Engineer: The target is the UPF0178 protein MicloDRAFT_00016220, possibly just one domain of it: MSETFQPIVVYVDADACPVKPEIYRVAERHGVKVFVVSNAFLQVPQSLLIKRIVVSSGFDAADDWIAERARRGAIVITADIPLASRCVKAGADVIGPTGKPFTEASVGMALATRDLMEGLRAMGEVTGGPRPFSQKDRSAFLSALDVAINRLKRAGFGSGAP

The starting design is an 81-residue minibinder: NKLTKKEKKNEKLLDELKKIVKKEMKKISDAKKFKKFTDDVAKIIKKAKFSGKLLNKFAKVFFKAYNENYGGDYEFDEDNQ

How does it sit?

Analyst: Its second and third helices lie against a largely nonpolar helical stretch of the target, from G108 to M123. Its tail follows the target loop from T127 to R131, making backbone hydrogen bonds. All structures and outcomes here are computed predictions, judged at the interface, rather than measurements.

Engineer: What happens to affinity with F34Y and F62V?

Analyst: Predicted affinity falls. Y34 keeps the packing on target M109 and A112 and adds a hydrogen bond to T113. V62 still reaches target L116, but binder Y74 loses the target loop. The smaller valine may fill the interface less well, though neither edit is isolated.

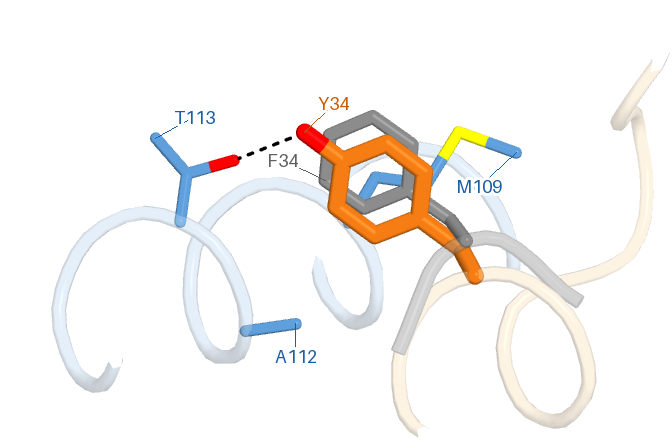
F34Y beside target M109, A112 and T113, with the old side chain gray, the new one orange and target residues blue. Dashes in these pictures mark polar contacts in a single prediction; some don't hold up in repeat predictions, and the text doesn't count them.

Engineer: Before I order A42K with D73E, does that pair hurt binding?

Analyst: No, it is predicted to be essentially neutral. K42 packs on target L116, which alanine only grazed. E73 keeps the backbone bond to target R131 and gains a salt bridge with K100. Exposed charge pairs compete with water, which may explain the lack of benefit.

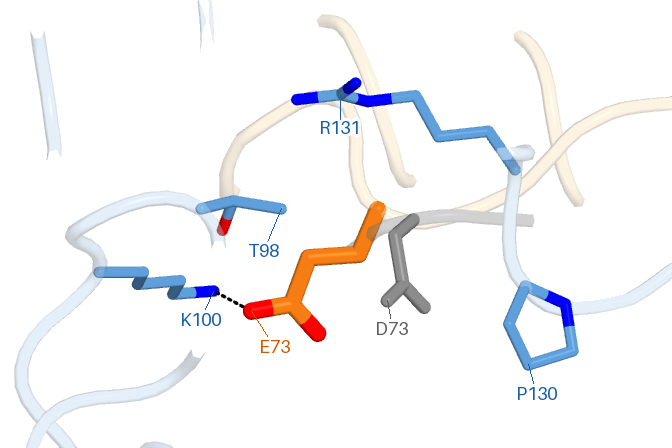
D73E with target T98, K100, P130 and R131.

Engineer: Is L55K with F63L an upgrade over the baseline?

Analyst: No, the prediction is a sideways move. K55 trades target M123, G124 and V126 for L120, while L63 keeps M117 but lets go of T113. Binder A59 and F62 pick up target M117, perhaps compensating.

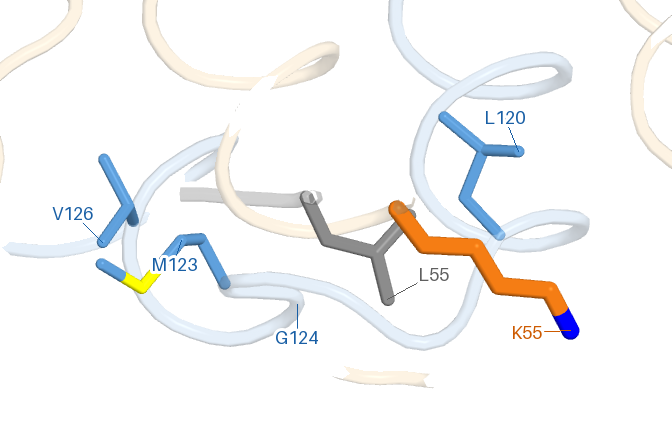
L55K with target L120, M123, G124 and V126.

Engineer: Are F62Y and F76L likely to hurt the interaction?

Analyst: No, they should help, and both enter the baseline. F62 packed on target L116; Y62 also covers M117 and T113, hydrogen-bonding to the latter. L76 gives up the phenylalanine's contacts with target M117, T127 and G128. Tyrosine plausibly suits this mixed surface, offering a ring for packing and a hydroxyl for threonine, but the edits share the result.

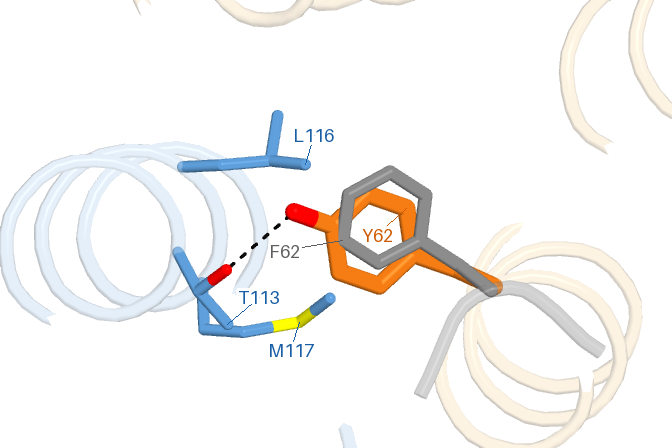
F62Y with target T113, L116 and M117.

Engineer: What do I28T and K35G do to affinity?

Analyst: Computed affinity drops. Position 28 only brushes target M109 either way. G35 loses the lysine's salt bridge to target D115 and most of its packing on A112. Glycine also tends to destabilize helices, another possible cost.

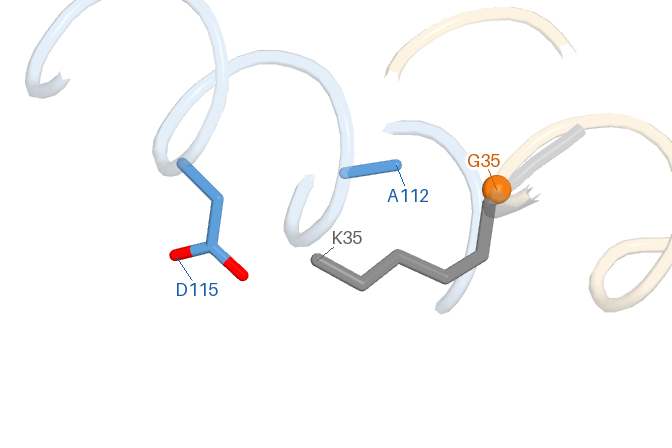
K35G with target A112 and D115.

Engineer: Would ordering D73F with E75S cost me binding?

Analyst: No, predicted binding improves, and both are carried forward. F73 exchanges a backbone bond to target R131 for packing on A110, T113 and P130. Where E75 bonded to target G129, S75 bonds to the backbone of P130, R131 and F133. The tail seems to settle differently, with a ring bridging the target's helix and loop.

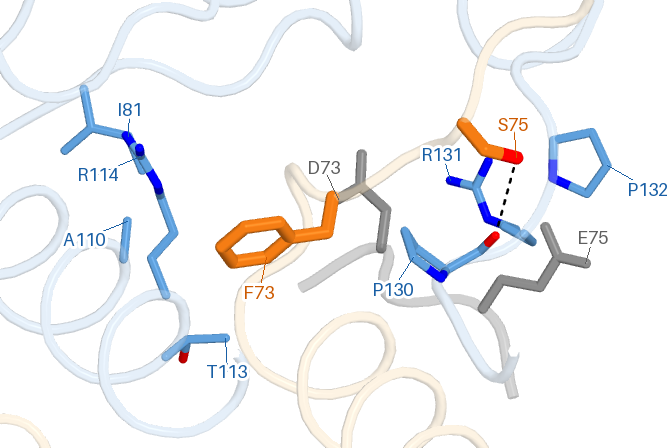
D73F and E75S with target A110, T113, P130 and R131.

Engineer: Does F63L with G72M beat the baseline?

Analyst: No, it is a predicted downgrade. In this baseline F63 spans target T113, M117, G129 and P130; leucine keeps only M117. M72 finds target I81 and F102, which glycine did not reach, apparently without compensating. The ring at 63 may matter more now that it touches the loop.

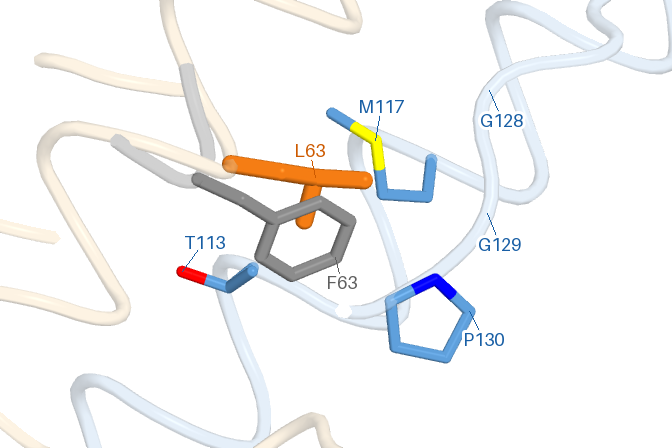
F63L with target T113, M117, G129 and P130.

Engineer: Is F50E with Y74F likely to weaken the interaction?

Analyst: Yes, the predicted loss is large, and the pose shifts. Binder Y74 rested on target A79, P97, T98 and F133; F74 lands on T113, R114 and M117. Position 50 loses its faint touch on target M123. A charge replacing that ring might disturb the binder's own packing, but the contacts cannot say which edit causes the shift.

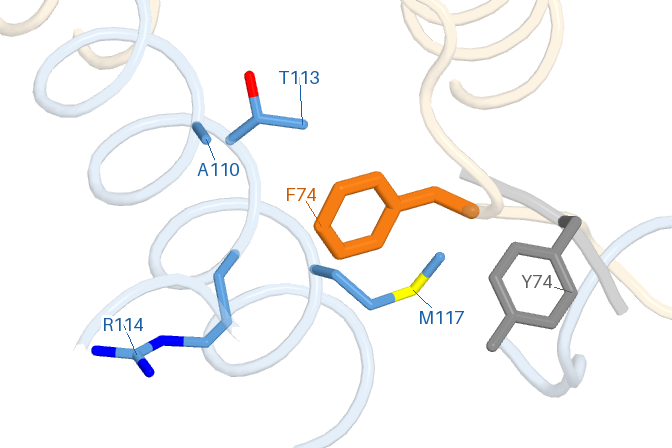
Y74F with target A110, T113, R114 and M117, the old binder overlaid on the new pose.

Engineer: Where does affinity go with F63N and N80K?

Analyst: Down, in the prediction. The small, polar N63 retains only target M117, leaving T113 and the loop. K80 has no stable contact, where asparagine skimmed target R138. Losing the ring seems the likelier cause.

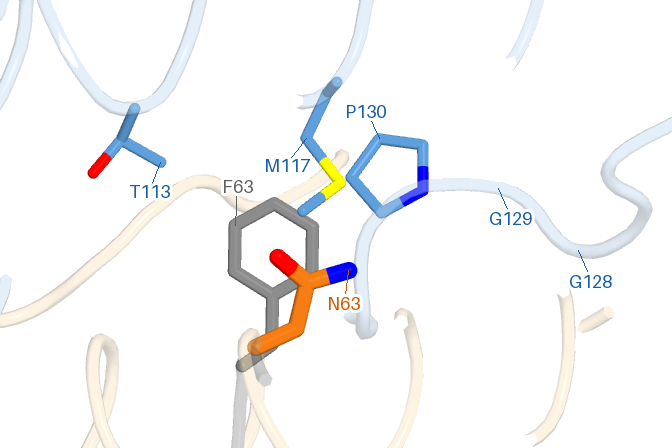
F63N with target T113, M117, G129 and P130.

Engineer: Before F34L and Q81R go on the order sheet, do they hurt?

Analyst: Yes, modelled binding suffers. L34 touches target M109 and A112 as phenylalanine did, and position 81 makes no lasting contact either way. Farther off, binder I45 loses target M123 and binder L55 loses L120. The local contacts do not explain the drop.

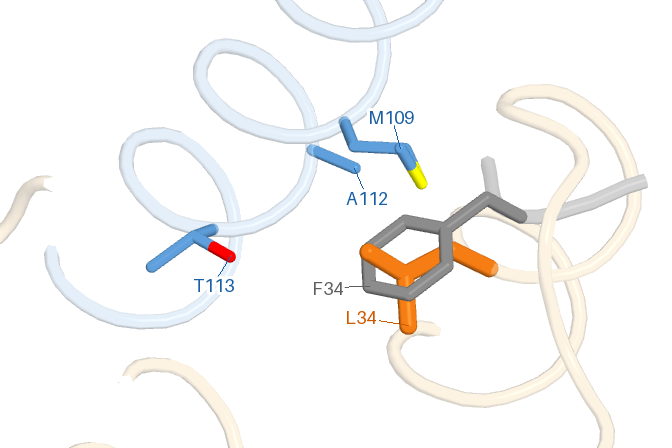
F34L with target M109, A112 and T113.

Engineer: Is K18A with N67D an upgrade?

Analyst: Yes, a predicted upgrade, and both join the baseline. N67 hardly reached target P130 and R131, whereas D67 packs against R131 and forms a salt bridge. That charge match is the visible explanation. Position 18, in the binder's first helix, has no steady target contact before or after, though alanine could help by favoring the helix.

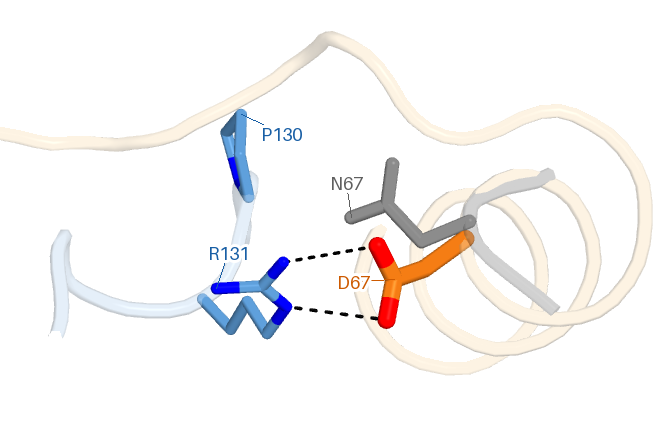
N67D with target P130 and R131.

Engineer: Should I expect K35F and Y74F to harm the interaction?

Analyst: No, it probably stays the same. F35 swaps the salt bridge to target D115 for wider packing on G108, L111 and A112. F74 keeps the tyrosine's contacts with target P18, A79, P97, T98 and F133. The hydroxyl therefore looks dispensable, which casts more suspicion on F50E in the earlier mutant.

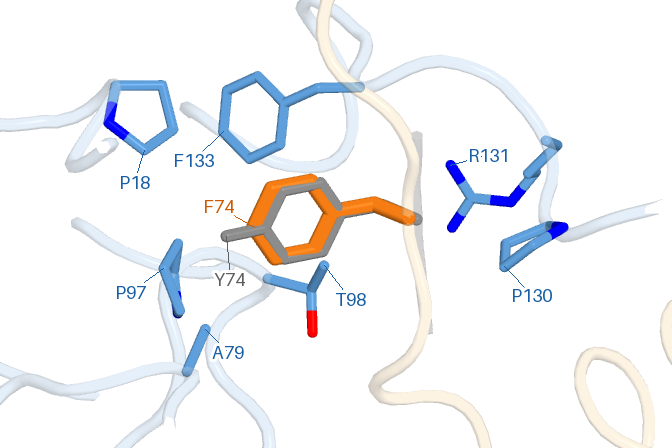
Y74F with target P18, A79, P97, T98 and F133.

Engineer: How does affinity respond to D67S and F73A?

Analyst: It is predicted to fall sharply. S67 loses the salt bridge to target R131. A73 leaves target A110 and T113 and scarcely reaches P130. Both short side chains give up contacts gained in earlier improvements, although their separate costs are unknown.

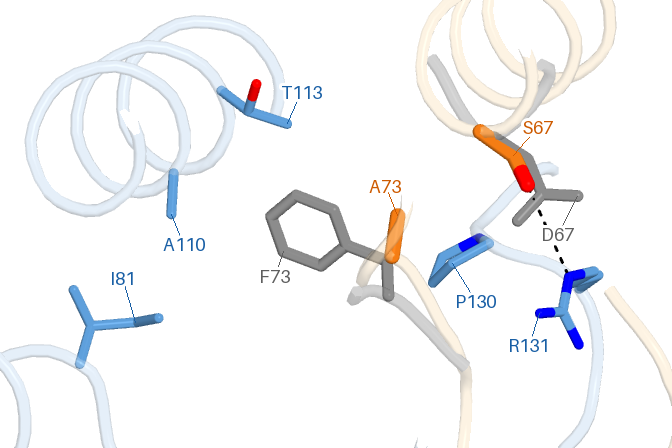
D67S and F73A with target A110, T113, P130 and R131.

Engineer: If I order F63A with N80D, does binding suffer?

Analyst: Yes, according to the prediction. A63 only grazes target M117, vacating the ring's place between helix and loop. D80, previously just brushing target F133, gains a salt bridge with R138. A charge pair near the tail's tip apparently cannot replace that packing.

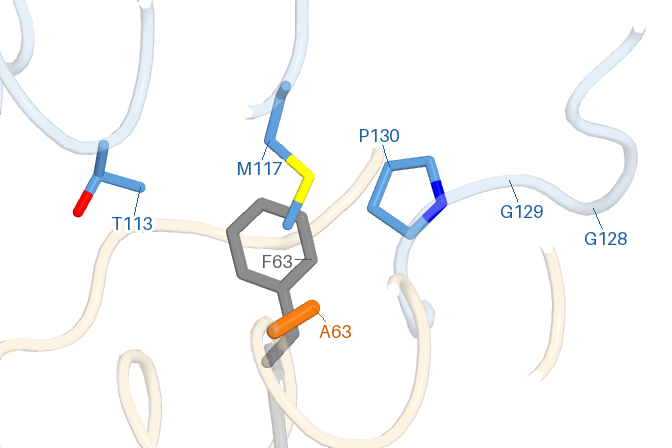
F63A with target T113, M117, G129 and P130.

Engineer: Does F34S with F63L improve on the baseline?

Analyst: No, it is a large predicted downgrade. S34 hydrogen-bonds to the backbone of target A105 and M109 and packs on G108 and M109, but loses A112. Neighboring binder K35 loses its bridge to target D115, and L63 again holds only M117. The new polar bonds seem a poor exchange for two rings.

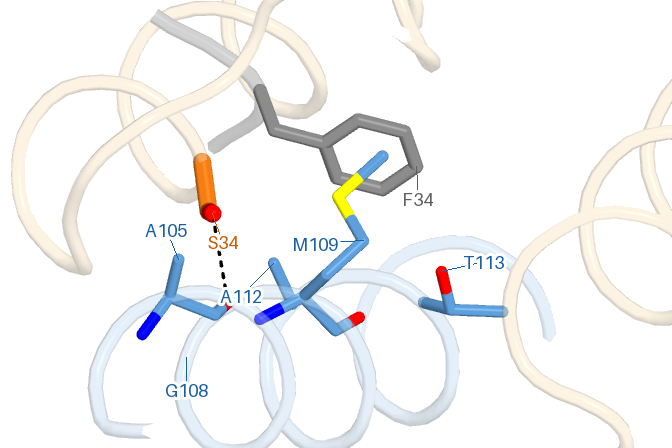
F34S with target A105, G108, M109 and A112.

Engineer: Are T38S and Y74L likely to hurt?

Analyst: Yes, the expected damage is large. S38, lacking threonine's methyl, largely withdraws from target L116. L74 leaves the pocket around target P97 and F133, barely reaching P130, and binder S75 loses its bonds to target P130 and F133. An aromatic ring at 74 may hold the tail in position.

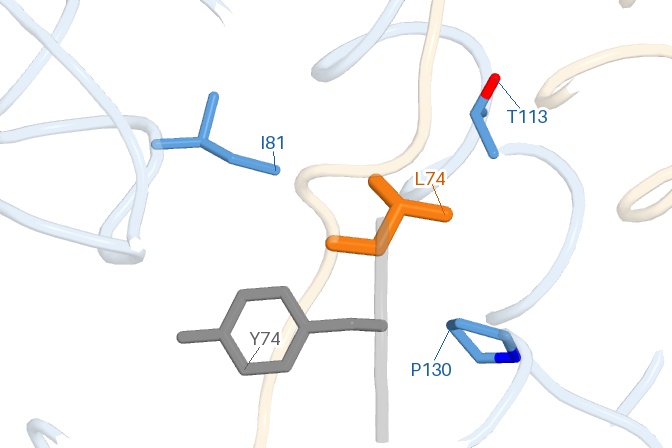
Y74L with target I81, T113 and P130, the old binder overlaid on the new pose.

Engineer: What happens to affinity with L55V and F63L?

Analyst: The computed fall is steep. The shorter V55 keeps target L120 but loses M123, G124 and V126. L63 retains only target M117, and binder N56 loses its hydrogen bond to target G128. Both edits thin the contact with the loop, plausibly loosening it.

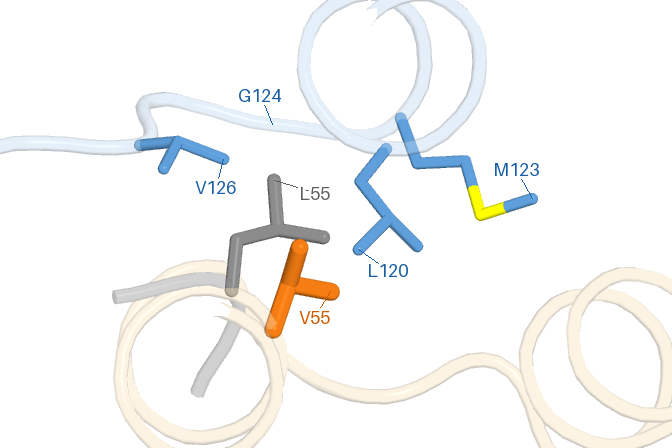
L55V with target L120, M123, G124 and V126.

Engineer: Before I order I20E with F63L, does it hurt binding?

Analyst: Yes, predicted binding suffers heavily. L63 is again confined to target M117, and binder I45 and L55 lose contacts. Neither residue at 20 steadily touches the target, so any cost there is presumably indirect, perhaps from putting a charge into the binder's helical packing.

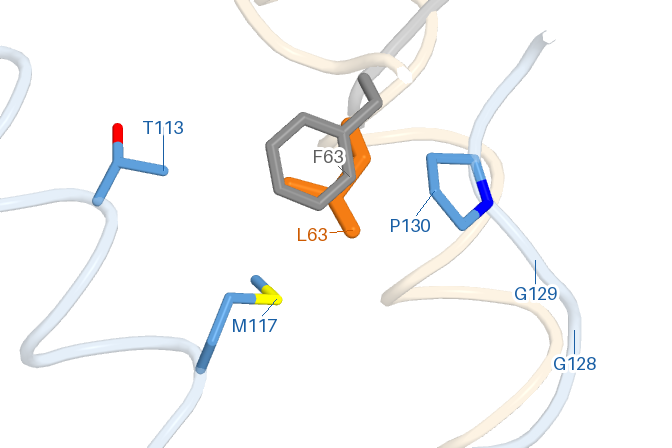
F63L with target T113, M117, G129 and P130.

Engineer: Which design comes out best overall?

Analyst: The one carrying K18A, F62Y, N67D, D73F, E75S and F76L. It is predicted to bind far better than the start, with a confidently modelled interface: NKLTKKEKKNEKLLDELAKIVKKEMKKISDAKKFKKFTDDVAKIIKKAKFSGKLLNKFAKVYFKAYDENYGGFYSLDEDNQ

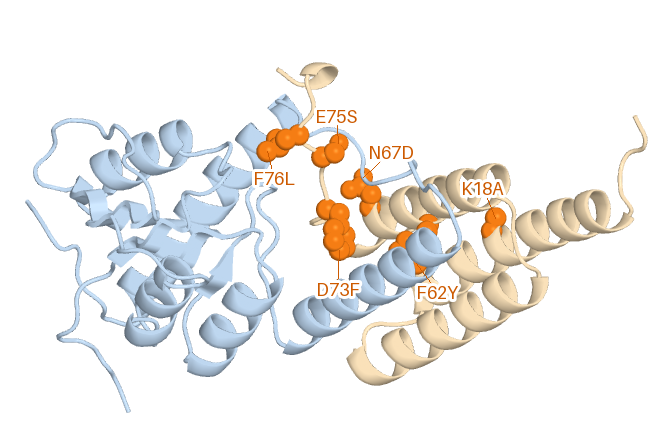
The final complex, with the target pale blue, the binder pale orange and side chains that differ from the start as orange spheres.

Engineer: So what does this target want from a binder?

Analyst: The predictions favor nonpolar coverage of its helical face together with a grip on the adjoining loop. Along the helix, that means binder F34 on target M109 and A112, T38 on L116, and I45 and L55 around L120 and M123. Binder Y62 adds packing and a hydrogen bond to target T113. Position 35 accepts lysine or phenylalanine.

At the loop, they favor rings at binder 63 and 73, both reaching target T113 and P130, and tyrosine or phenylalanine at 74 against target P97 and F133. Binder N56 and S75 bond to the loop's backbone, while D67 pairs with target R131.

They disfavor shrinking those rings, with F63L tolerated only in a mutant made before the tail rearranged. They also suggest avoiding glycine at 35, charges at binder 20 and 50, and reliance on extra peripheral salt bridges. Because the edits come in pairs, each single-position preference remains an inference.